A nanobody at the surface of a Deinococcus cupin

The target was a cupin type-2 domain-containing protein from Deinococcus: MERLTMSENVNVGEFTALPARVGMLSFAAGTVLPPGSHEQDEISFIHSGVLRAVSGGQSYTLRGGDVTLIPAGEVHEAEVLEDVTLSYVLLEKL

The starting binder was a nanobody, numbered here sequentially along its chain: EVQLVESGGGLVQPGGSLRLSCAASGFTFSKYNMYWVRQAPGKGLEWVATIESKDNPTYYVDSVKGRFTISRDNAKKSLYLQMNSLRAEDTAVYYCARNKEPDDDFTYIESLGKYRGQGTLVTVSS

This is the structural model for those sequences.
């Protein structure tokens, strides 16, 4: 997982892969997302809440304002600590 | 009509073994990630194991690692759970489940409760 924080400069990064699937999700505190992987690069925009993620064997606490990139094939899991709302982009490999 | 039918549950002593089976129909089995989830009496659903459709990677909740083995046979449209070294805390109704869509990348425990069979009871007791 790569993460861009709100404390960084306004240029947070660029992603070039298309086509994409874009969506929004909300999860209640206590929700568990079991370990899994997928072929798409995943960008997530955490709008609010707190979740603990393990991605690529590393642990992260993610909060509102965070942006994450999970590379294609990276195994990830999460536990929602406070109600979360997020948007996601799944980028297909060409 | 999508159907998932679990079997192989029963009463077993601690340290014993059981093999659960799940027969699938009504969907292209080979394209879906498959899961075992369980519900102990008075508790919520707990994820137990996953086998993904692509190249069949497997994942387990820590409490069953080394004791349980998930497997699938796409030709028979069947999912299995070999359970060894069973403990009293493994007592639960076990459900076979699939993800919502073949390319659903946001599977969570409650969604698995929607795409599951009727369950098979495993009781581990002396």
């Amino acid at each position: 997982m790569e993460r861009l924080t709100m404390s960084e400069n306004v240029n947070v990064g660029e992603f070039t892969a298309l086509p994409a699937r874009v969506g929004m999700l909300s999860f209640a505190a206590g929700t568990v997302l079991p370990p899994g992987s997928h072929e798409q690069d995943e960008i997530s925009f955490i709008h609010s809440g707190v979740l603990r993620a393990v991605s690529g064997g590393q642990s992260y606490t993610l909060r509102g304002g965070d942006v994450t990139l999970i590379p294609a094939g990276e195994v990830h899991e999460a536990e929602v600590l406070e109600d979360v709302t997020l948007s996601y982009v799944l980028l297909e490999k060409l | 009509e999508v159907q998932l039918v679990e079997s192989g549950g029963g009463l077993v002593q601690p340290g014993g073994s059981l093999r659960l089976s799940c027969a699938a129909s009504g969907f292209t089995f080979s394209k879906y990630n498959m899961y075992w989830v369980r519900q102990a009496p008075g508790k919520g659903l707990e994820w137990v194991a996953t086998i993904e459709s692509k190249d069949n990677p497997t994942y387990y909740v820590d409490s069953v690692k080394g004791r349980f083995t998930i497997s699938r046979d796409n030709a028979k449209k069947s999912l299995y759970l070999q359970m060894n070294s069973l403990r009293a805390e493994d007592t639960a109704v076990y459900y076979c489940a699939r993800n919502k869509e073949p390319d659903d990348d946001f599977t969570y425990i409650e969604s698995l409760g929607k795409y599951r069979g009727q369950g098979t009871l495993v009781t581990v007791s002396s």

The site comprised target strands bearing R21, L25, F27, T31 to L33, E42, Y88 and L90, together with the loop from P34 to E39 and the loop residue V75. The binder's CDR3 lay mainly against the strands, while framework W47 and CDR2 residues E52, K54 and Y59 met the loops. All structures and outcomes here were computed, and none was measured in an experiment.

Trial 1 made T107->N in CDR3, where the threonine only grazed target L33 and P34. With this mutation, the binder was predicted to bind worse than the starting design, which remained the running best. The mutant could not be placed reliably on the target, so its contacts offered no explanation. The branched threonine may have helped to shape the loop.

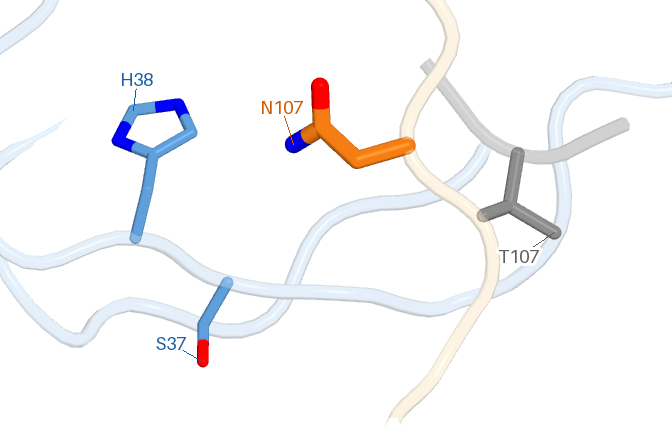
Close-up of T107->N, with the old side chain in gray, the new one in orange, and target S37 and H38 in blue. Dashes in these pictures mark polar contacts in a single prediction; the text goes by what most predictions agree on, which may be fewer bonds.

In trial 2, I109->V shortened a CDR3 residue that rested against target V32 and P34 and shared a backbone hydrogen bond with V32. The modelled complex was tighter, and this variant became the running best. Valine preserved all those contacts, leaving the gain unexplained, although a smaller branched side chain may have fitted more easily.

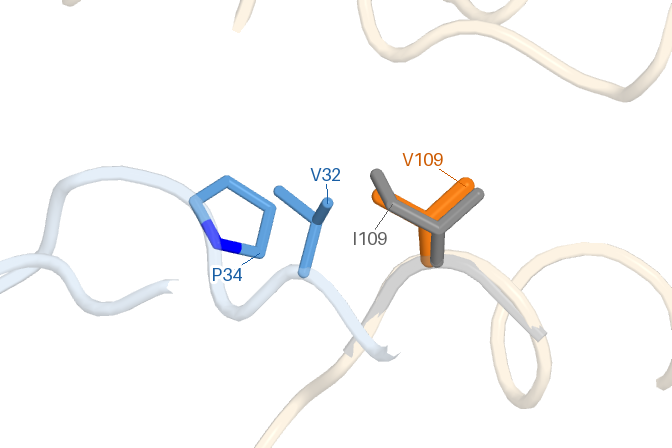
I109->V beside target V32 and P34.

Trial 3 concerned D105->A, at a CDR3 aspartate that formed a salt bridge with target R21 and lay against H38 and L90. Predicted affinity was raised, and the mutation was kept. Alanine gave up the salt bridge but still touched H38 and L90. Partly burying a carboxylate beside leucine had perhaps cost more than the ion pair repaid.

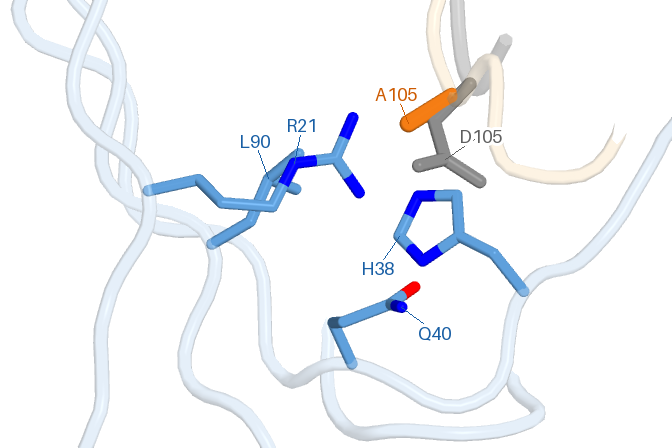
D105->A among target R21, H38, Q40 and L90.

Trial 4 combined Y108->T and K114->N in CDR3. The tyrosine touched target F27, T31 and L33, whereas the lysine had no lasting contact. With both mutations, the binder was expected to bind better, and both were carried forward. T108 met the same residues, and N114 also lacked a steady partner. A compact side chain may have suited position 108, but neither mutation was tested alone.

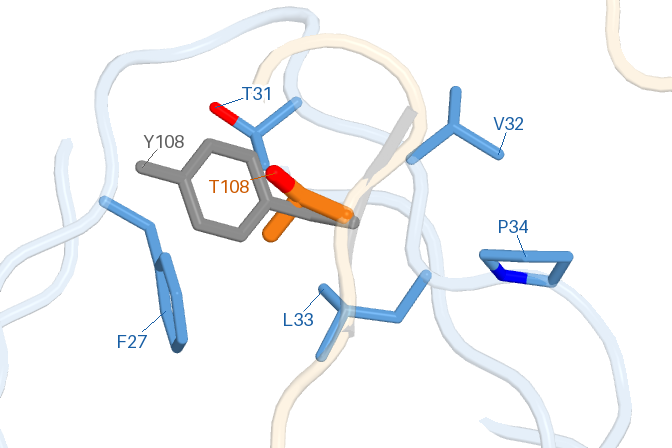
Y108->T with target F27 and T31 to P34.

In trial 5, F106->R replaced a CDR3 ring nestled among target L25, F27, E42 and Y88. The predicted complex was far looser than with the running best. Arginine touched L25, F27 and L33, formed a salt bridge with E42 and hydrogen-bonded to S44, but it lost Y88, and binder A105 lost target H38. The new polar bonds apparently could not compensate for placing a charge where an aromatic ring had filled a largely hydrophobic space.

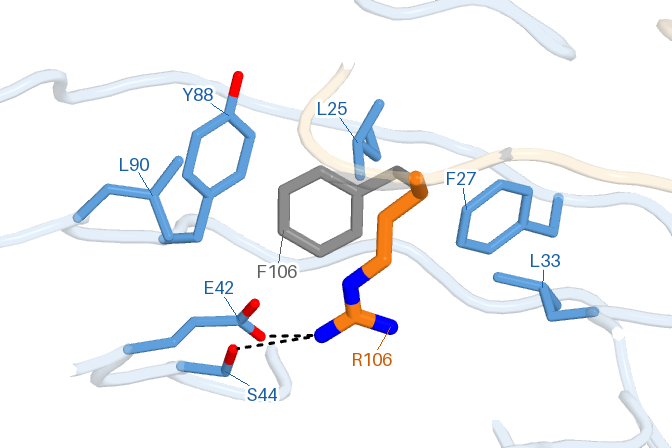
F106->R among target L25, F27, L33, E42, S44 and Y88.

Trial 6 examined E110->V, at a CDR3 glutamate that leaned on target T31. Computed affinity was neither clearly raised nor lowered, and glutamate stayed. Valine made no persistent contact, which suggested that the touch on T31 contributed little.

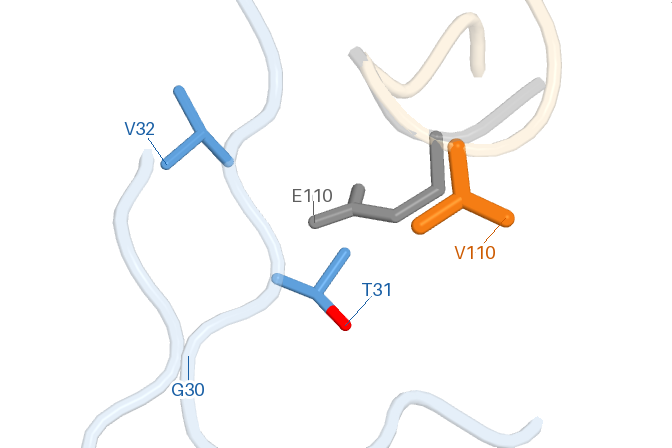
E110->V near target G30, T31 and V32.

Trial 7 made E52->R in CDR2, where glutamate hydrogen-bonded to both the backbone and the side chain of target S37. The binder was predicted to bind worse, and the mutation was dropped. Arginine retained only the bond to the backbone. A carboxylate, which can accept a hydrogen bond from the serine hydroxyl, probably matched this loop better than a long, positively charged donor.

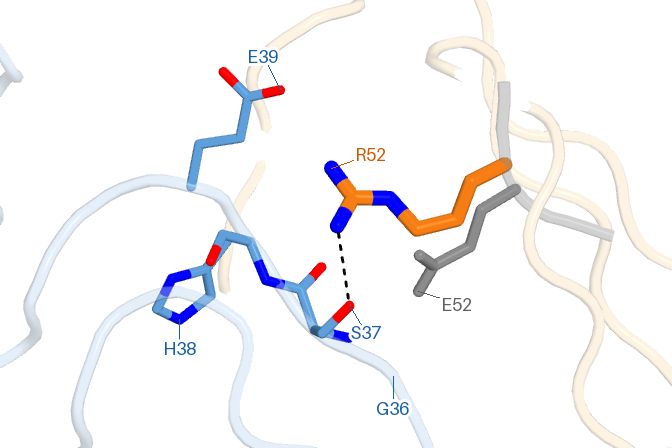
E52->R beside target G36, S37, H38 and E39.

Trial 8 paired Y59->K in CDR2 with D103->Y in CDR3. Y59 covered target P35, G36 and V75, while D103 by now held target R21 through a salt bridge as well as a backbone hydrogen bond. The modelled complex was far looser than with the running best. K59 reached only V75, and Y103 rested against R21 without either polar interaction. Losing the flat ring against the proline and glycine, losing the hold on R21, or both could have been responsible.

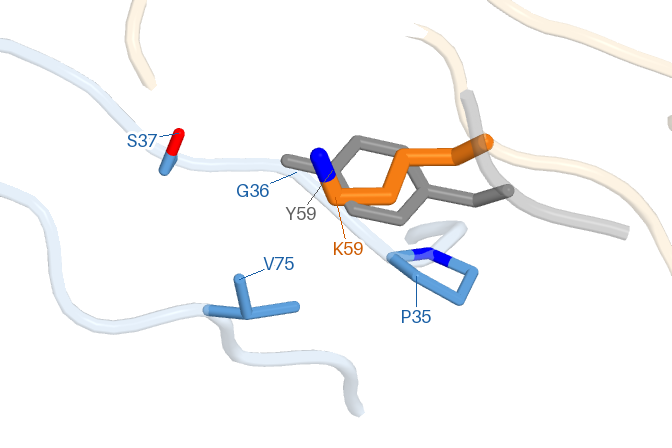
Y59->K with target P35, G36, S37 and V75.

Trial 9 tested T108->M, where the binder's threonine contacted target F27, T31 and L33. Relative to the running best, predicted affinity was lowered. Methionine had the same neighbours, so contacts alone did not account for the result. Its long, flexible chain may have been harder to accommodate than a short, branched one.

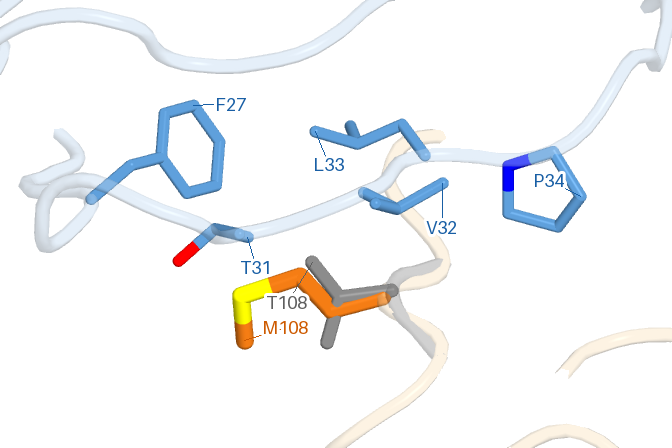
T108->M with target F27 and T31 to P34.

Trial 10 joined A105->Q to E110->L. The alanine sat against target H38 and L90, and the glutamate against T31. With these mutations, the binder was expected to bind far worse, and neither was kept. Q105 still met H38 and L90, while L110 had no stable contact. The earlier tolerance of valine at 110 cast suspicion on the larger, polar glutamine at 105, though leucine could also have contributed.

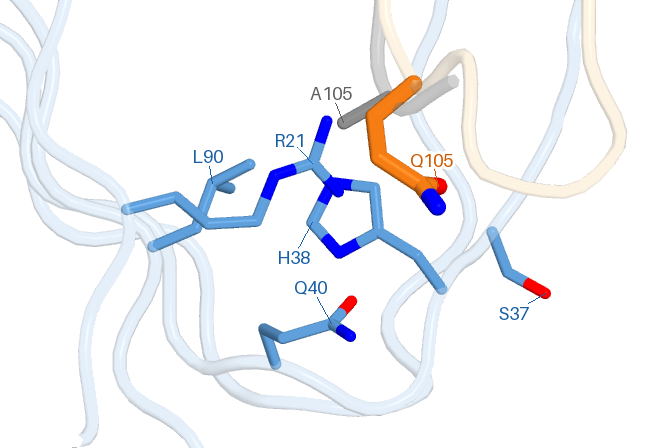
A105->Q among target R21, S37, H38, Q40 and L90.

In trial 11, A105->S and E110->F changed the same two residues, which faced target H38 and L90, and T31, respectively. The predicted complex was far looser than with the running best. Serine kept the contacts of alanine, and phenylalanine did not settle on the target. Even a small hydroxyl may have been costly to bury at 105, or a bulky ring at 110 may have disturbed CDR3; the trial could not distinguish these.

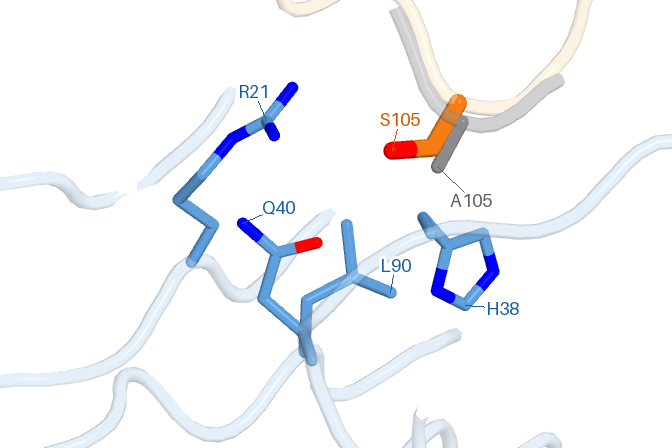
A105->S among target R21, H38, Q40 and L90.

Trial 12 brought together E52->R, at the hydrogen-bonding partner of target S37, and F106->W, at the ring touching target L25, F27, E42 and Y88. Computed affinity was greatly lowered, and the running best stood. No dependable binding arrangement emerged, so new contacts could not be assigned. E52->R had been unfavorable alone, and tryptophan may also have been too large for the space at 106.

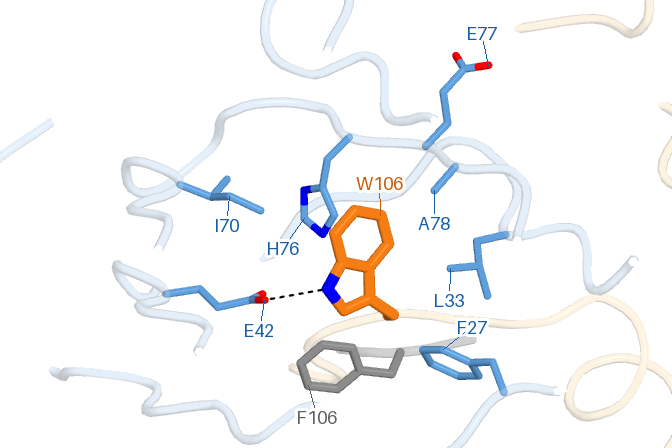
F106->W with target F27, L33, E42, I70 and H76 to A78.

Trial 13 made P57->N at a CDR2 proline with no regular target contact. The binder was predicted to bind about equally well, and proline was retained. Asparagine just brushed target S37, as might be expected of a position at the margin of the interface.

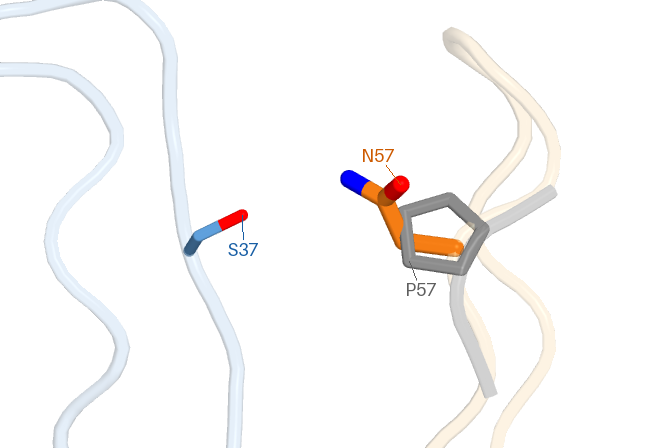
P57->N near target S37.

In trial 14, F106->T put a small side chain in place of the ring that met target L25, F27, E42 and Y88. The modelled complex was far looser than with the running best. Threonine reached only L25 and F27, and binder V109 lost its contact with target P34. As with arginine, the effect spread to another residue, suggesting that phenylalanine both filled this space and helped to seat CDR3.

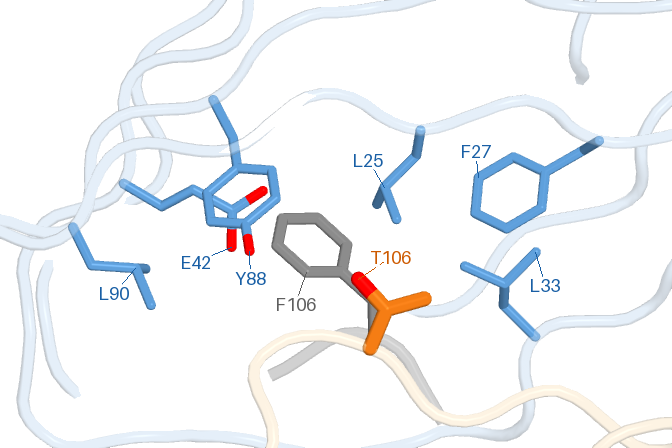
F106->T among target L25, F27, L33, E42, Y88 and L90.

Trial 15 concerned D103->N, at the aspartate joined to target R21 by a backbone hydrogen bond and a salt bridge. Predicted affinity was essentially unchanged, and aspartate stayed. Asparagine kept the hydrogen bond without the salt bridge, so the charge pairing seemed dispensable.

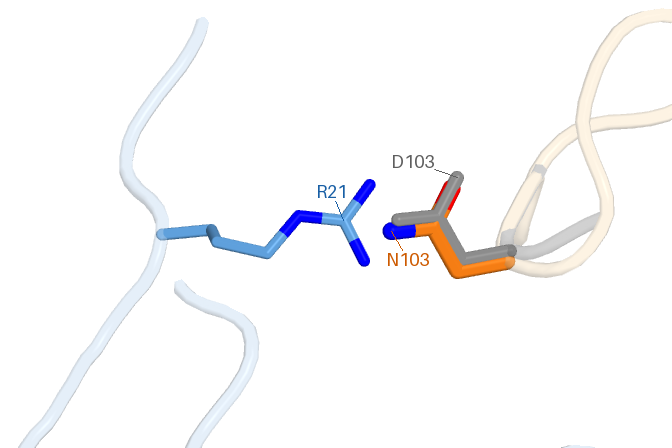
D103->N beside target R21.

Trial 16 made T107->I, where threonine lightly touched target V32, L33 and P34. The binder was expected to bind about as well as the running best, which was retained. Isoleucine made the same faint contacts. Unlike asparagine, it shares threonine's branching at the beta carbon, so shape may have mattered more here than the hydroxyl.

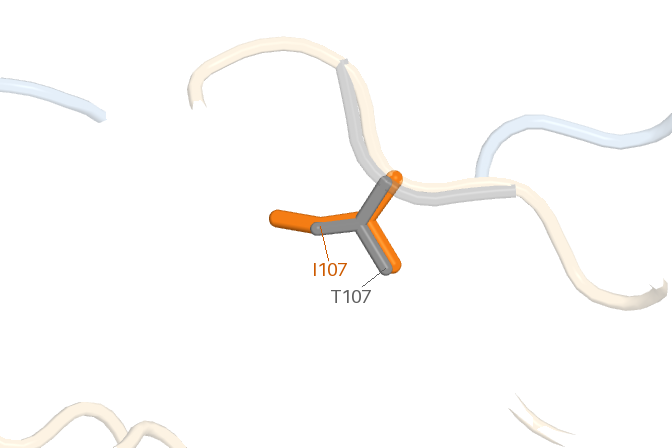
T107->I, with no target residue close enough to be drawn.

In trial 17, P102->E replaced a CDR3 proline that had no consistent contact with the target. The predicted complex was about as tight as with the running best, and the mutation was not adopted. Glutamate found no steady partner either, and the loop apparently did not depend on proline's rigidity here.

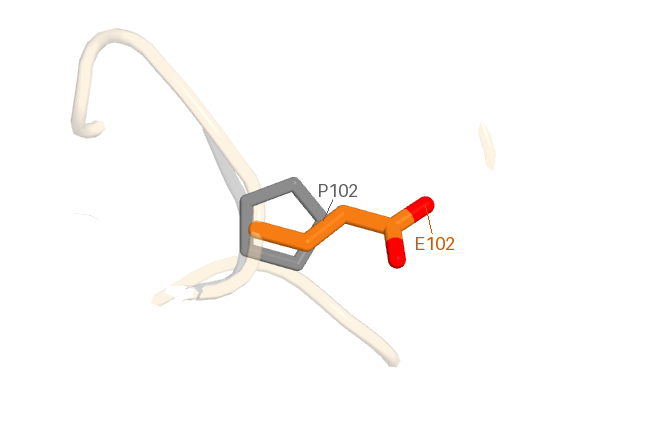
P102->E, with no target residue near enough to be shown.

The best design overall carried D105->A, Y108->T, I109->V and K114->N. Its interface was modelled with confidence, and it was predicted to bind far better than the start. Its sequence was: EVQLVESGGGLVQPGGSLRLSCAASGFTFSKYNMYWVRQAPGKGLEWVATIESKDNPTYYVDSVKGRFTISRDNAKKSLYLQMNSLRAEDTAVYYCARNKEPDDAFTTVESLGNYRGQGTLVTVSS

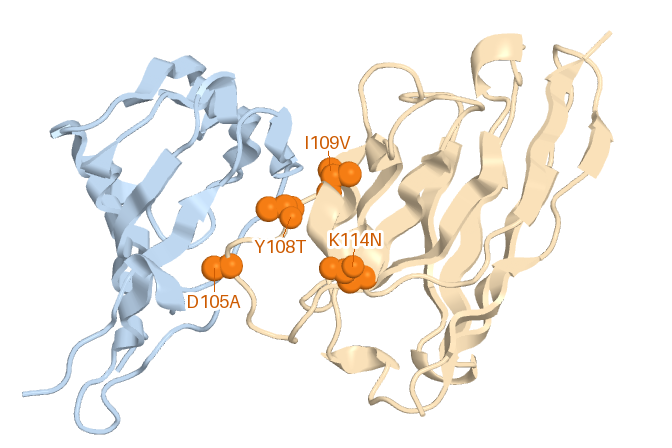
The whole final complex, with the target in pale blue, the binder in pale orange, and side chains that differ from the start as orange spheres.

Against this target, the predictions favored an aromatic anchor surrounded by compact CDR3 side chains. Binder F106 supplied the anchor against target L25, F27, E42 and Y88. Around it, the preferred binder residues were alanine at 105 against target H38 and L90, threonine at 108 against F27, T31 and L33, and valine at 109 beside P34, with its backbone bonded to V32. A beta-branched residue suited 107, and either aspartate or asparagine at 103 preserved the backbone hydrogen bond to target R21.

Along the target loop, the predictions favored binder E52 as the partner of S37. The best design also kept Y59 over target P35, G36 and V75, although that tyrosine was never changed alone, and the contributions of binder W47 and K54 went untested. Binder positions 57, 102 and 110 each tolerated the single substitution tried. The changes to avoid were a charged or small residue at 106, arginine at 52, asparagine at 107, methionine at 108, and aspartate or, less certainly, other polar residues at 105. In CDR3, close fit appeared to matter more to predicted binding than salt bridges did.